The binder covered a patch of Ferrous iron transport protein A, from Actinomycetes, where helices lie beside an exposed strand. The surface there mixes positively charged arginines with hydrophobic side chains, and the strand offers backbone groups for hydrogen bonding. The binder was a nanobody, numbered here sequentially along its chain, as is the target.

Target sequence: MNTVLNRRRPQEGGSTQVDGSRSLGQLSVGDQGTVSGLKPGIEPRLARRLIDLGFGTGTRVEVVRRAPLGDPCIYRVCGYEIALRSEQTRLITIQPDA

Starting nanobody: QVQLQESGGGLVQAGGSLRLSCAASGQTDSIYMMGWFRQAPGKEREFVALINWSSGDTYYADSVQGRFTISRDNAETTVYLQMNSLKPEDTAVYYCAADTFDLIILGPGWDYWGQGTQVTVSS

Co-folded model of the target and the binder:
């Protein structure tokens, strides 16, 4: 009955995050990346607002500068700047440029 | 729904001062940010100043830093823009804006806008 068959992998739902997947808040000033999504469980109204502001999948984002205390950080998206705090940027998944 | 009404605009000589007011009404308990933008003829609407409603933190455009002060009256959901040392390039229609998210948006993506009040600074 047992199982030396521990190599059988139960299906995890098929979704994978690749090693390069990071949150926006993990990028340094001057870095760029492409939005790959928003974290599951994000409040739906905030998710919709972030997408409307340009944080939809496929959008390029640049880290422009940090405030003197390191938070919030200024990002360029869709031709304008927006300041986001770390509690917001941890909810935005990005693929950094290589 | 939130409605915004600006007042206090007018004609003033260079070097002078004006104070703008913006009163919010309606579902004001949803407001997180209030701010001011301005639009000169032939130009795009530009950010001037904002205030986070709960914390009182403020943020200013570089062009007005040190001359303009945004403040609030929480009891009446009203913000003010004190404009000192006015210059002819401050001439614009000034718009009050309000937003329901804790996001500092330096572009025109805010939820609610007033109708604007004209400020004219003569040399």
């Amino acid at each position: 009955m047992n199982t030396v068959l521990n190599r059988r992998r139960p299906q995890e739902g098929g979704s994978t995050q690749v090693d390069g997947s990071r949150s926006l808040g993990q990028l340094s000033v001057g870095d760029q990346g492409t939005v790959s999504g928003l974290k599951p469980g994000i409040e739906p109204r905030l998710a919709r607002r972030l997408i409307d502001l340009g944080f939809g999948t496929g959008t390029r984002v640049e880290v422009v500068r940090r405030a003197p205390l390191g938070d919030p950080c200024i990002y360029r998206v869709c031709g304008y700047e927006i300041a986001l705090r770390s509690e917001q940027t941890r909810l935005i998944t990005i693929q950094p440029d290589a | 729904q939130v409605q915004l009404q600006e007042s206090g605009g007018g004609l003033v000589q260079a070097g002078g001062s004006l104070r703008l007011s913006c009163a919010a009404s309606g579902q004001t308990d949803s407001i997180y940010m209030m701010g001011w933008f301005r639009q000169a003829p032939g130009k795009e609407r530009e950010f001037v100043a904002l205030i986070n409603w709960s914390s009182g933190d403020t943020y200013y455009a570089d062009s007005v830093q040190g001359r303009f002060t945004i403040s609030r009256d929480n009891a009446e959901t009203t913000v003010y823009l004190q404009m000192n040392s006015l210059k002819p390039e401050d001439t614009a229609v000034y718009y009050c804006a309000a937003d329901t998210f804790d996001l500092i948006i330096l572009g025109p993506g805010w939820d609610y806008w007033g109708q604007g009040t004209q400020v004219t600074v003569s040399s």

All structures and effects described here were predicted, and none rests on a binding measurement.

The starting design, the first baseline, gripped the target with its CDR3 loop. Binder residues D99 to F101, G109 and D111 met the helix carrying the target's R45, L46 and R49. Binder I104 and L106 paired with the target's strand, while I105 between them lay against target L53 and I82. Each step changed the baseline, meaning the best design so far. Every change named is in the binder.

## Step 1: L103T+I105Y+W110Y

Binder L103 had rested on the target's Q88, I105 had packed against L53 and I82, and W110 had grazed R49. The predicted verdict on L103T+I105Y+W110Y was much worse binding.

No reliable complex emerged, and the changes were dropped. A bulky tyrosine with a polar tip may have fitted poorly where isoleucine sat, though three simultaneous changes left the cause open.

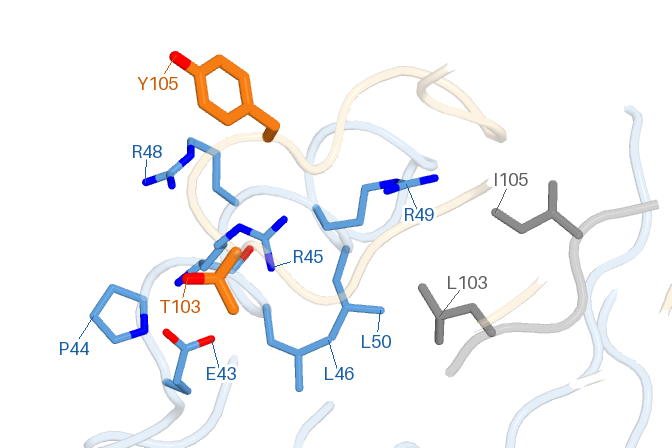
L103T and I105Y overlaid on the baseline pose near target R45, L46 and R49, with old side chains gray, new ones orange and target residues blue. Throughout, dashed lines are the polar contacts of just the one model drawn; the text counts only contacts that most of the models share.

## Step 2: T100D+I104T

Binder T100 had hydrogen-bonded to the target's R45, and I104 had met A83 through both backbone hydrogen bonding and packing. The bottom line on T100D+I104T was far poorer predicted binding.

The variant could not be placed with confidence. Aspartate beside an arginine looks attractive, but any benefit may have been outweighed by giving up threonine's geometry at 100 or hydrophobic surface at 104.

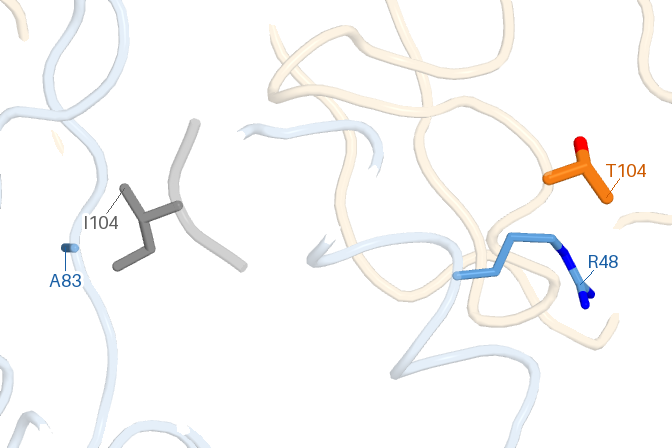
I104T overlaid on the baseline pose, with target R48 and A83.

## Step 3: I104G+L106S

Binder I104 and L106 had paired backbone to backbone with the target's A83 and E81, respectively, and packed on them. With I104G+L106S, the modelled binder held the target much less avidly.

Its position became uncertain. Glycine and serine can still make backbone hydrogen bonds, but they offer little packing and more flexibility, which probably loosened this strand-like stretch.

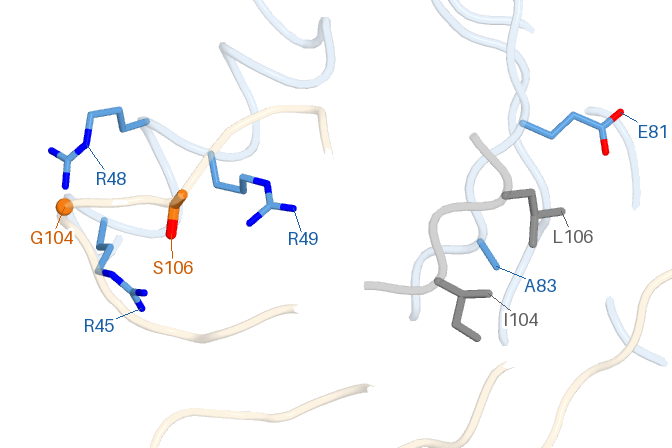
I104G and L106S overlaid on the baseline pose, with target R49, E81 and A83.

## Step 4: N52G+G109D+W110F

Binder N52, in CDR2, had brushed the target's R85. G109 had hydrogen-bonded through its backbone to R49, which W110 only skimmed. In the prediction, N52G+G109D+W110F came out behind the baseline.

No dependable pose was found, and the starting design stayed in place. Aspartate at 109 may have brought a charge too close to the target's hydrophobic L53, but its effect was not isolated.

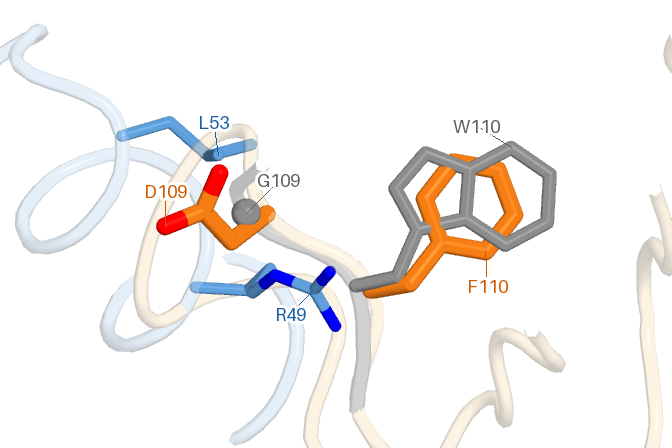
G109D and W110F overlaid on the baseline pose, with target R49 and L53.

## Step 5: S54R+D102E+D111E

Binder S54 had made no lasting contact. D102 had formed a salt bridge with the target's R85 and a backbone hydrogen bond to Q88, while D111 had a salt bridge with R49. Once S54R+D102E+D111E was made, predicted recognition of the target improved greatly, and this became the baseline.

R54 made no lasting contact either. E102 kept the bond to Q88 but lost the salt bridge and approached the target's like-charged E87. E111 packed on R49 in place of a salt bridge. These contacts did not explain the gain, and no single change could claim it.

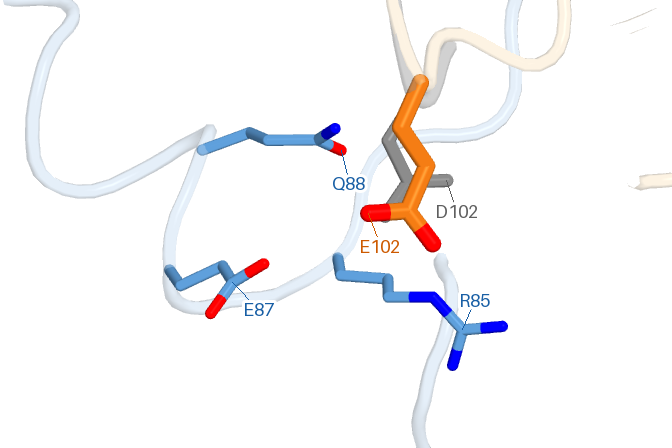
D102E with target R85, E87 and Q88.

## Step 6: Y59V+I105N

Binder Y59 had no persistent contact, whereas I105 had covered the target's L53 and I82. With Y59V+I105N, the computed affinity fell sharply, and the baseline was kept.

V59 stayed clear of the target. N105 still touched I82 but lost L53, and binder L103 now packed on both. A polar amide probably suited this greasy spot poorly, and the neighboring leucine apparently could not compensate.

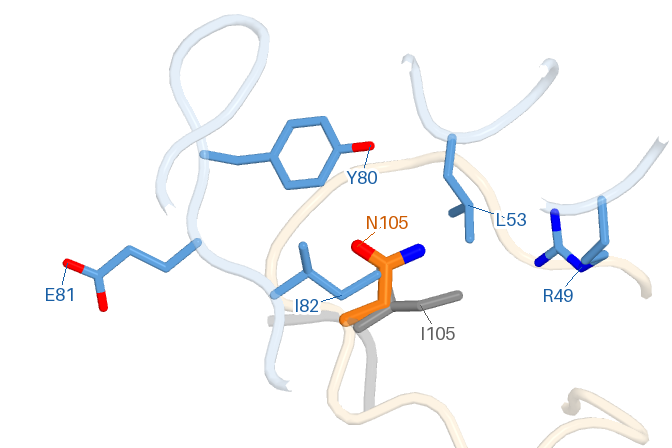
I105N with target L53, Y80 and I82.

## Step 7: D99R+I105L

Binder D99 had formed a salt bridge with the target's R49, and I105 had sat against L53 and I82. For D99R+I105L, the verdict was that predicted binding worsened greatly.

The model offered no trustworthy arrangement. Reversing the charge beside R49 would turn attraction into repulsion, although leucine's different shape could also have contributed.

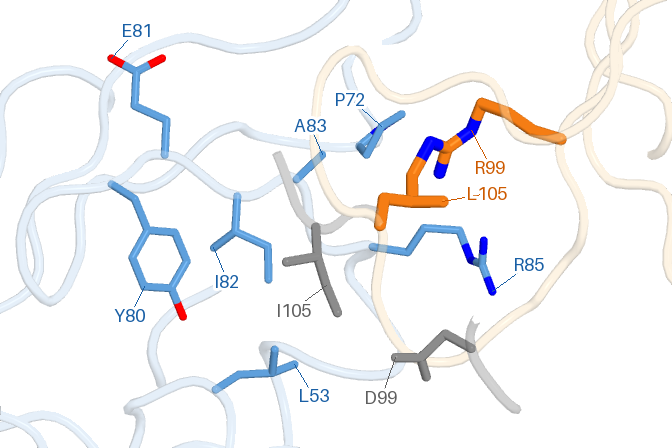
D99R and I105L with target L53, I82 and R85.

## Step 8: L103R+I105T

In this baseline, binder L103 had only light contact with the target's R49, L53, L84 and Q88, while I105 packed on L53 and I82. L103R+I105T came down to much poorer predicted binding.

No firm pose resulted. Arginine added positive charge near an already positive surface, and threonine kept isoleucine's branching while becoming smaller and more polar. Either could have hurt.

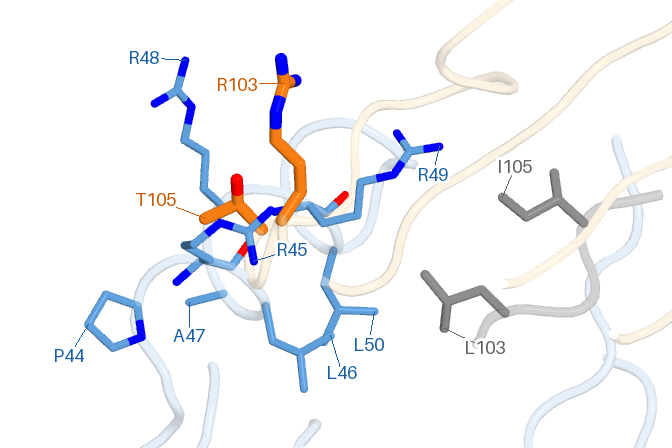
L103R and I105T overlaid on the baseline pose, with target R45, L46 and R49.

## Step 9: D57H+F101W+L103E

Binder D57 had no stable contact, F101 had packed on the target's R45, L46 and R49, and L103 had skirted the site. With D57H+F101W+L103E, the binder was expected to bind far less avidly.

Its placement was unresolved. Tryptophan may have been too large for the phenylalanine's place on the helix, and glutamate may have been ill suited to the nearby target leucines.

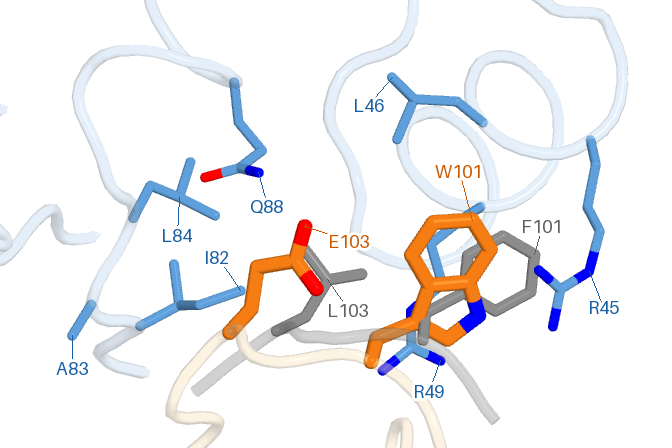
F101W and L103E with target R45, L46, R49 and L84.

## Step 10: F101D+I105V+G107E

Binder F101 had lain along the target's helix, I105 had met L53 and I82, and G107 had grazed Y80 and E81. When modelled, F101D+I105V+G107E finished far behind the baseline.

There was no convincing pose. The changes removed an aromatic ring, trimmed a hydrophobic side chain and put an acid near the target's acidic E81, all plausible costs.

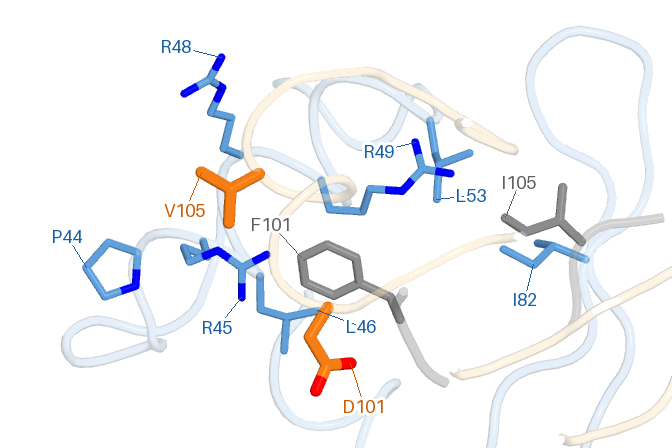
F101D and I105V overlaid on the baseline pose, with target L46, R49, L53 and I82.

## Step 11: I104F+I105L+L106S

These binder residues had run along the target's strand, I104 at A83, I105 at I82 and nearby L53, and L106 at E81. After I104F+I105L+L106S, predicted recognition deteriorated severely.

The complex was poorly defined. Both isoleucines branch close to the backbone, which favors an extended chain, so replacing them while shrinking L106 may have undermined the strand pairing.

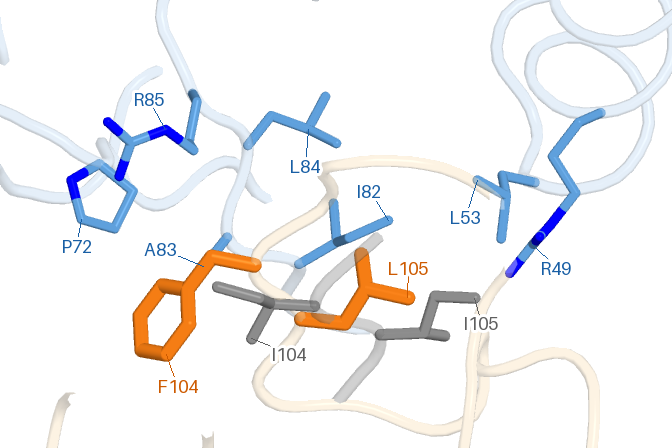
I104F and I105L with target L53, I82 and A83.

## Step 12: D99W+F101E

Binder D99 had paired with the charge of the target's R49, while F101 packed on R45, L46 and R49. With D99W+F101E, the predicted affinity dropped steeply.

No pose could be trusted. The loop still carried an acid and an aromatic ring here, but in exchanged places, suggesting that their exact positions mattered more than overall composition.

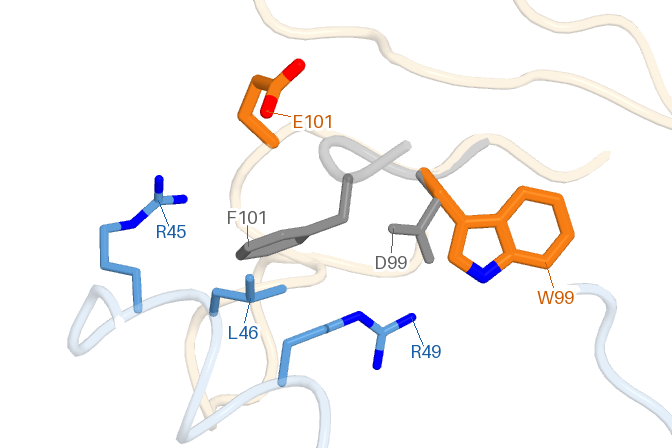
D99W and F101E overlaid on the baseline pose, with target R45, L46 and R49.

## Step 13: L103Y+I105T

Binder L103 had lightly touched the target's R49, L53, L84 and Q88, and I105 had packed on L53 and I82. The computed verdict on L103Y+I105T was much weaker binding.

The binder found no clear seat. I105T was shared with step 8, making lost hydrophobic packing a reasonable suspect, although L103 was replaced both times too.

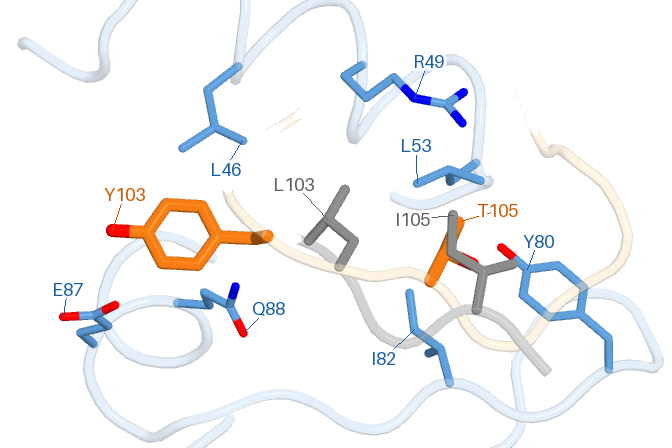
L103Y and I105T overlaid on the baseline pose, with target L53, I82 and Q88.

## Step 14: F101Y+G107V

Binder F101 had covered the target's R45, L46 and R49, and G107 had brushed Y80 and E81. The bottom line for F101Y+G107V was a large loss of predicted binding.

The pose was unreliable. Tyrosine adds only a hydroxyl, but that group may have lacked room or a partner. Alternatively, valine may have resisted a backbone bend that glycine allowed.

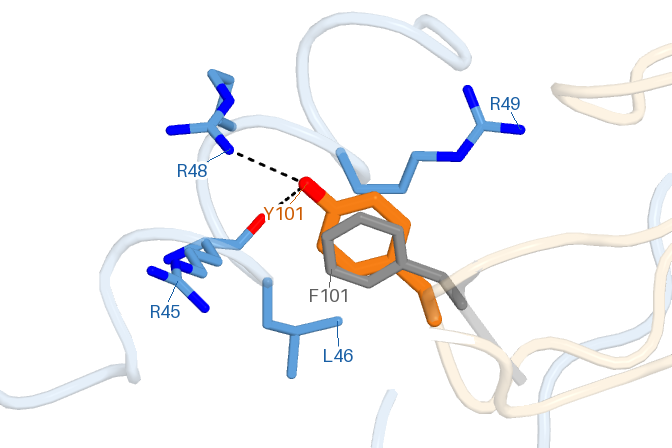
F101Y with target R45, L46 and R49.

## Step 15: D99T+L106A

Binder D99 had made its salt bridge to the target's R49, and L106 had both hydrogen-bonded to and packed on E81. With D99T+L106A, the binder was predicted to grip far less avidly.

It could not be docked with any certainty. Threonine cannot form a salt bridge and alanine offers little to pack with, so two separate parts of the interface were probably weakened.

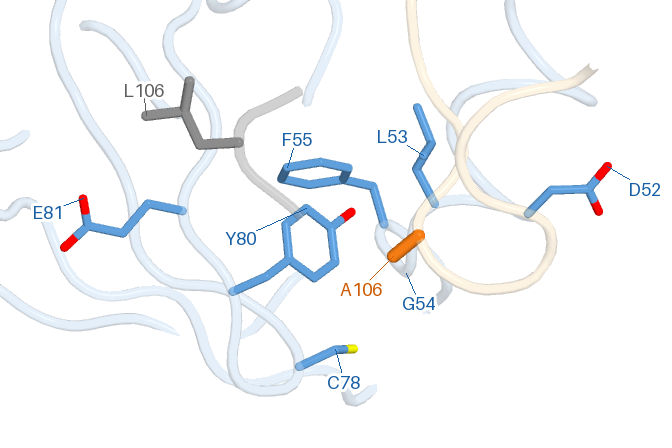
L106A overlaid on the baseline pose, with target L53, Y80 and E81.

## Step 16: L103I+E111D

Binder L103 had made glancing contacts, including with the target's L53 and L84, and E111 had packed on R49. L103I+E111D was predicted to trail the baseline by a wide margin.

These conservative changes left no credible pose, and the contacts did not say why. The starting design had accommodated D111, so either isoleucine's branching distorted the loop or the longer glutamate mattered in this baseline, or both.

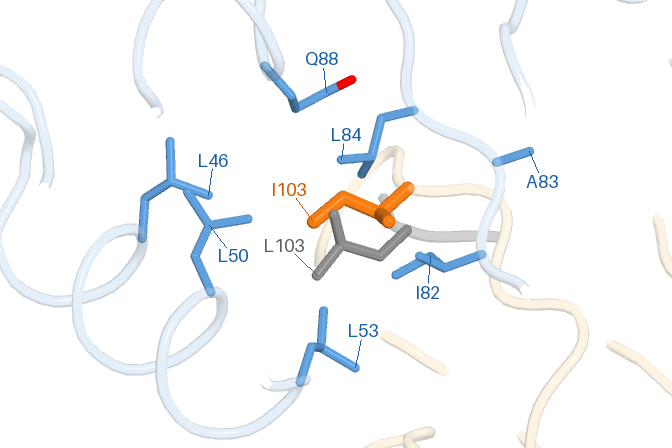
L103I with target L53, I82, L84 and Q88.

## Step 17: D29S+G109P

Binder D29, in CDR1, had no lasting contact, and G109 had a backbone hydrogen bond to the target's R49. Once D29S+G109P was made, predicted recognition improved, and both changes entered the baseline.

S29 remained without a steady partner. P109 kept the hydrogen bond and added packing on the target's L53 and Y80. Its ring probably covered hydrophobic surface that glycine could not, and may have stiffened the loop, though a contribution from D29S was not excluded.

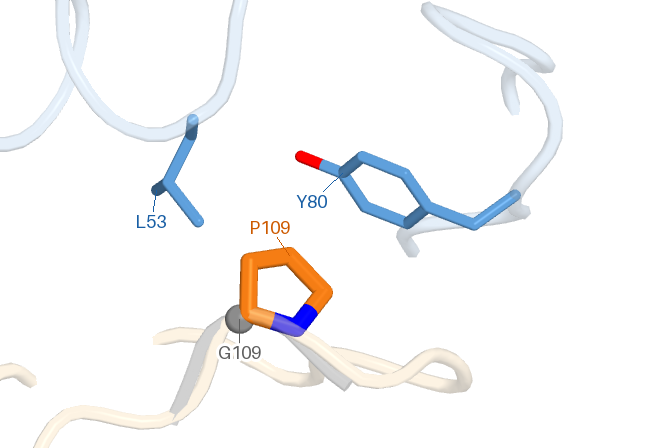
G109P with target L53 and Y80.

## Step 18: I104L+I105L

Binder I104 had paired with and packed on the target's A83, and I105 now reached Y80 as well as L53 and I82. With I104L+I105L, the modelled affinity fell greatly, so the isoleucines stayed.

L104 preserved the contacts with A83, while L105 kept L53 and I82 but lost Y80. Leucine and isoleucine are isomers, so the loss pointed to shape, through either poorer packing or weaker support for an extended backbone.

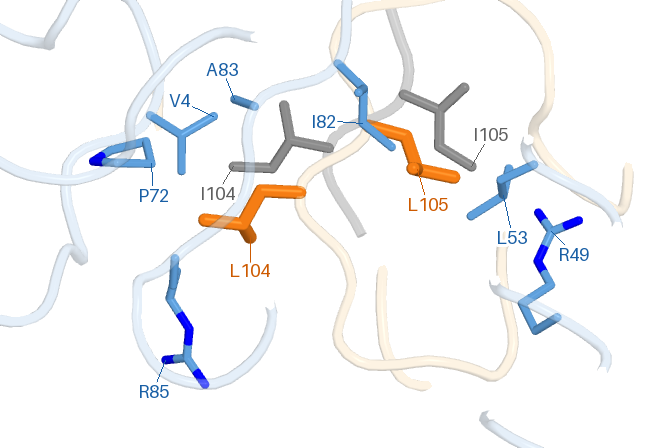
I104L and I105L with target L53, I82 and A83.

## Step 19: E102D+W110Y

In this baseline, binder E102 had a salt bridge with the target's R85 and a backbone hydrogen bond to Q88, but also lay near E87. W110 had grazed R49. The verdict on E102D+W110Y was improved predicted binding, and both changes were kept.

D102 retained the favorable contacts without the close approach to E87, while Y110 still only brushed R49. The shorter acid probably eased repulsion, although tyrosine may have helped too.

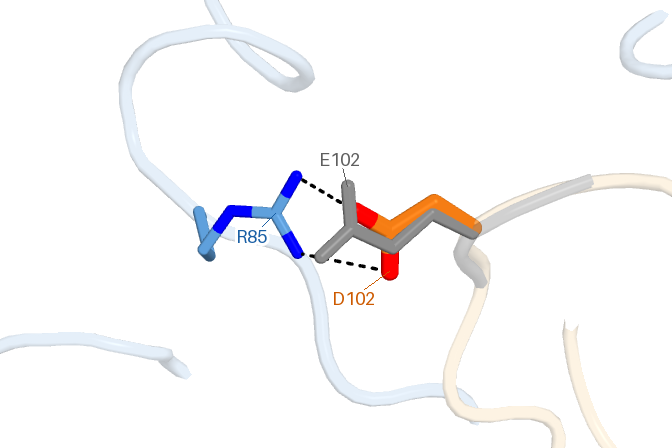
E102D with target R85.

## What the target wants

The design from step 19 was the best overall, with a confidently modelled interface and far better predicted binding than the start. It carried D29S+S54R+G109P+W110Y+D111E, position 102 having returned to aspartate.

Final nanobody: QVQLQESGGGLVQAGGSLRLSCAASGQTSSIYMMGWFRQAPGKEREFVALINWRSGDTYYADSVQGRFTISRDNAETTVYLQMNSLKPEDTAVYYCAADTFDLIILGPPYEYWGQGTQVTVSS

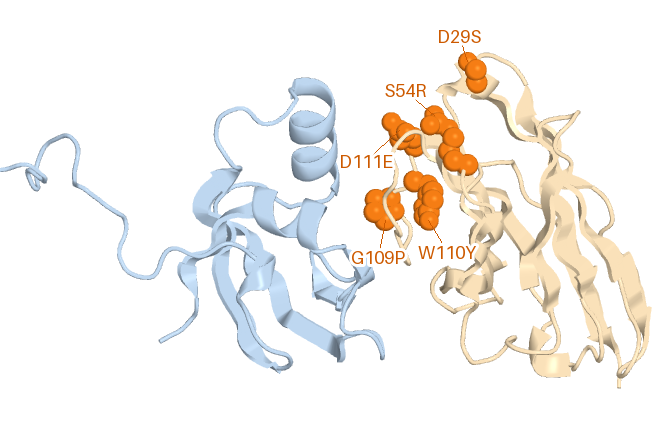
The whole final complex, with the target pale blue, the binder pale orange and side chains that differ from the start as orange spheres.

The predictions favored a CDR3 that met the target's arginines at particular places. Binder D99 formed a salt bridge with target R49, T100 hydrogen-bonded to R45, and F101 laid a plain aromatic ring across R45, L46 and R49, with E111 also packing on R49. At binder position 102, a short acid reached target R85 without crowding E87.

Along the target's strand, the predictions favored hydrophobic side chains on a paired backbone: binder I104 opposite A83, L106 opposite E81, and I105 against L53, Y80 and I82. Proline at 109 extended that cover over L53 and Y80.

They argued against removing the acid at 99, replacing the ring at 101, or shrinking or adding polarity to 104 through 106. Even close substitutes for I104, I105 and the lightly contacting L103 appeared only in poorer designs. Since changes always came in groups, these preferences remain inferences about individual positions.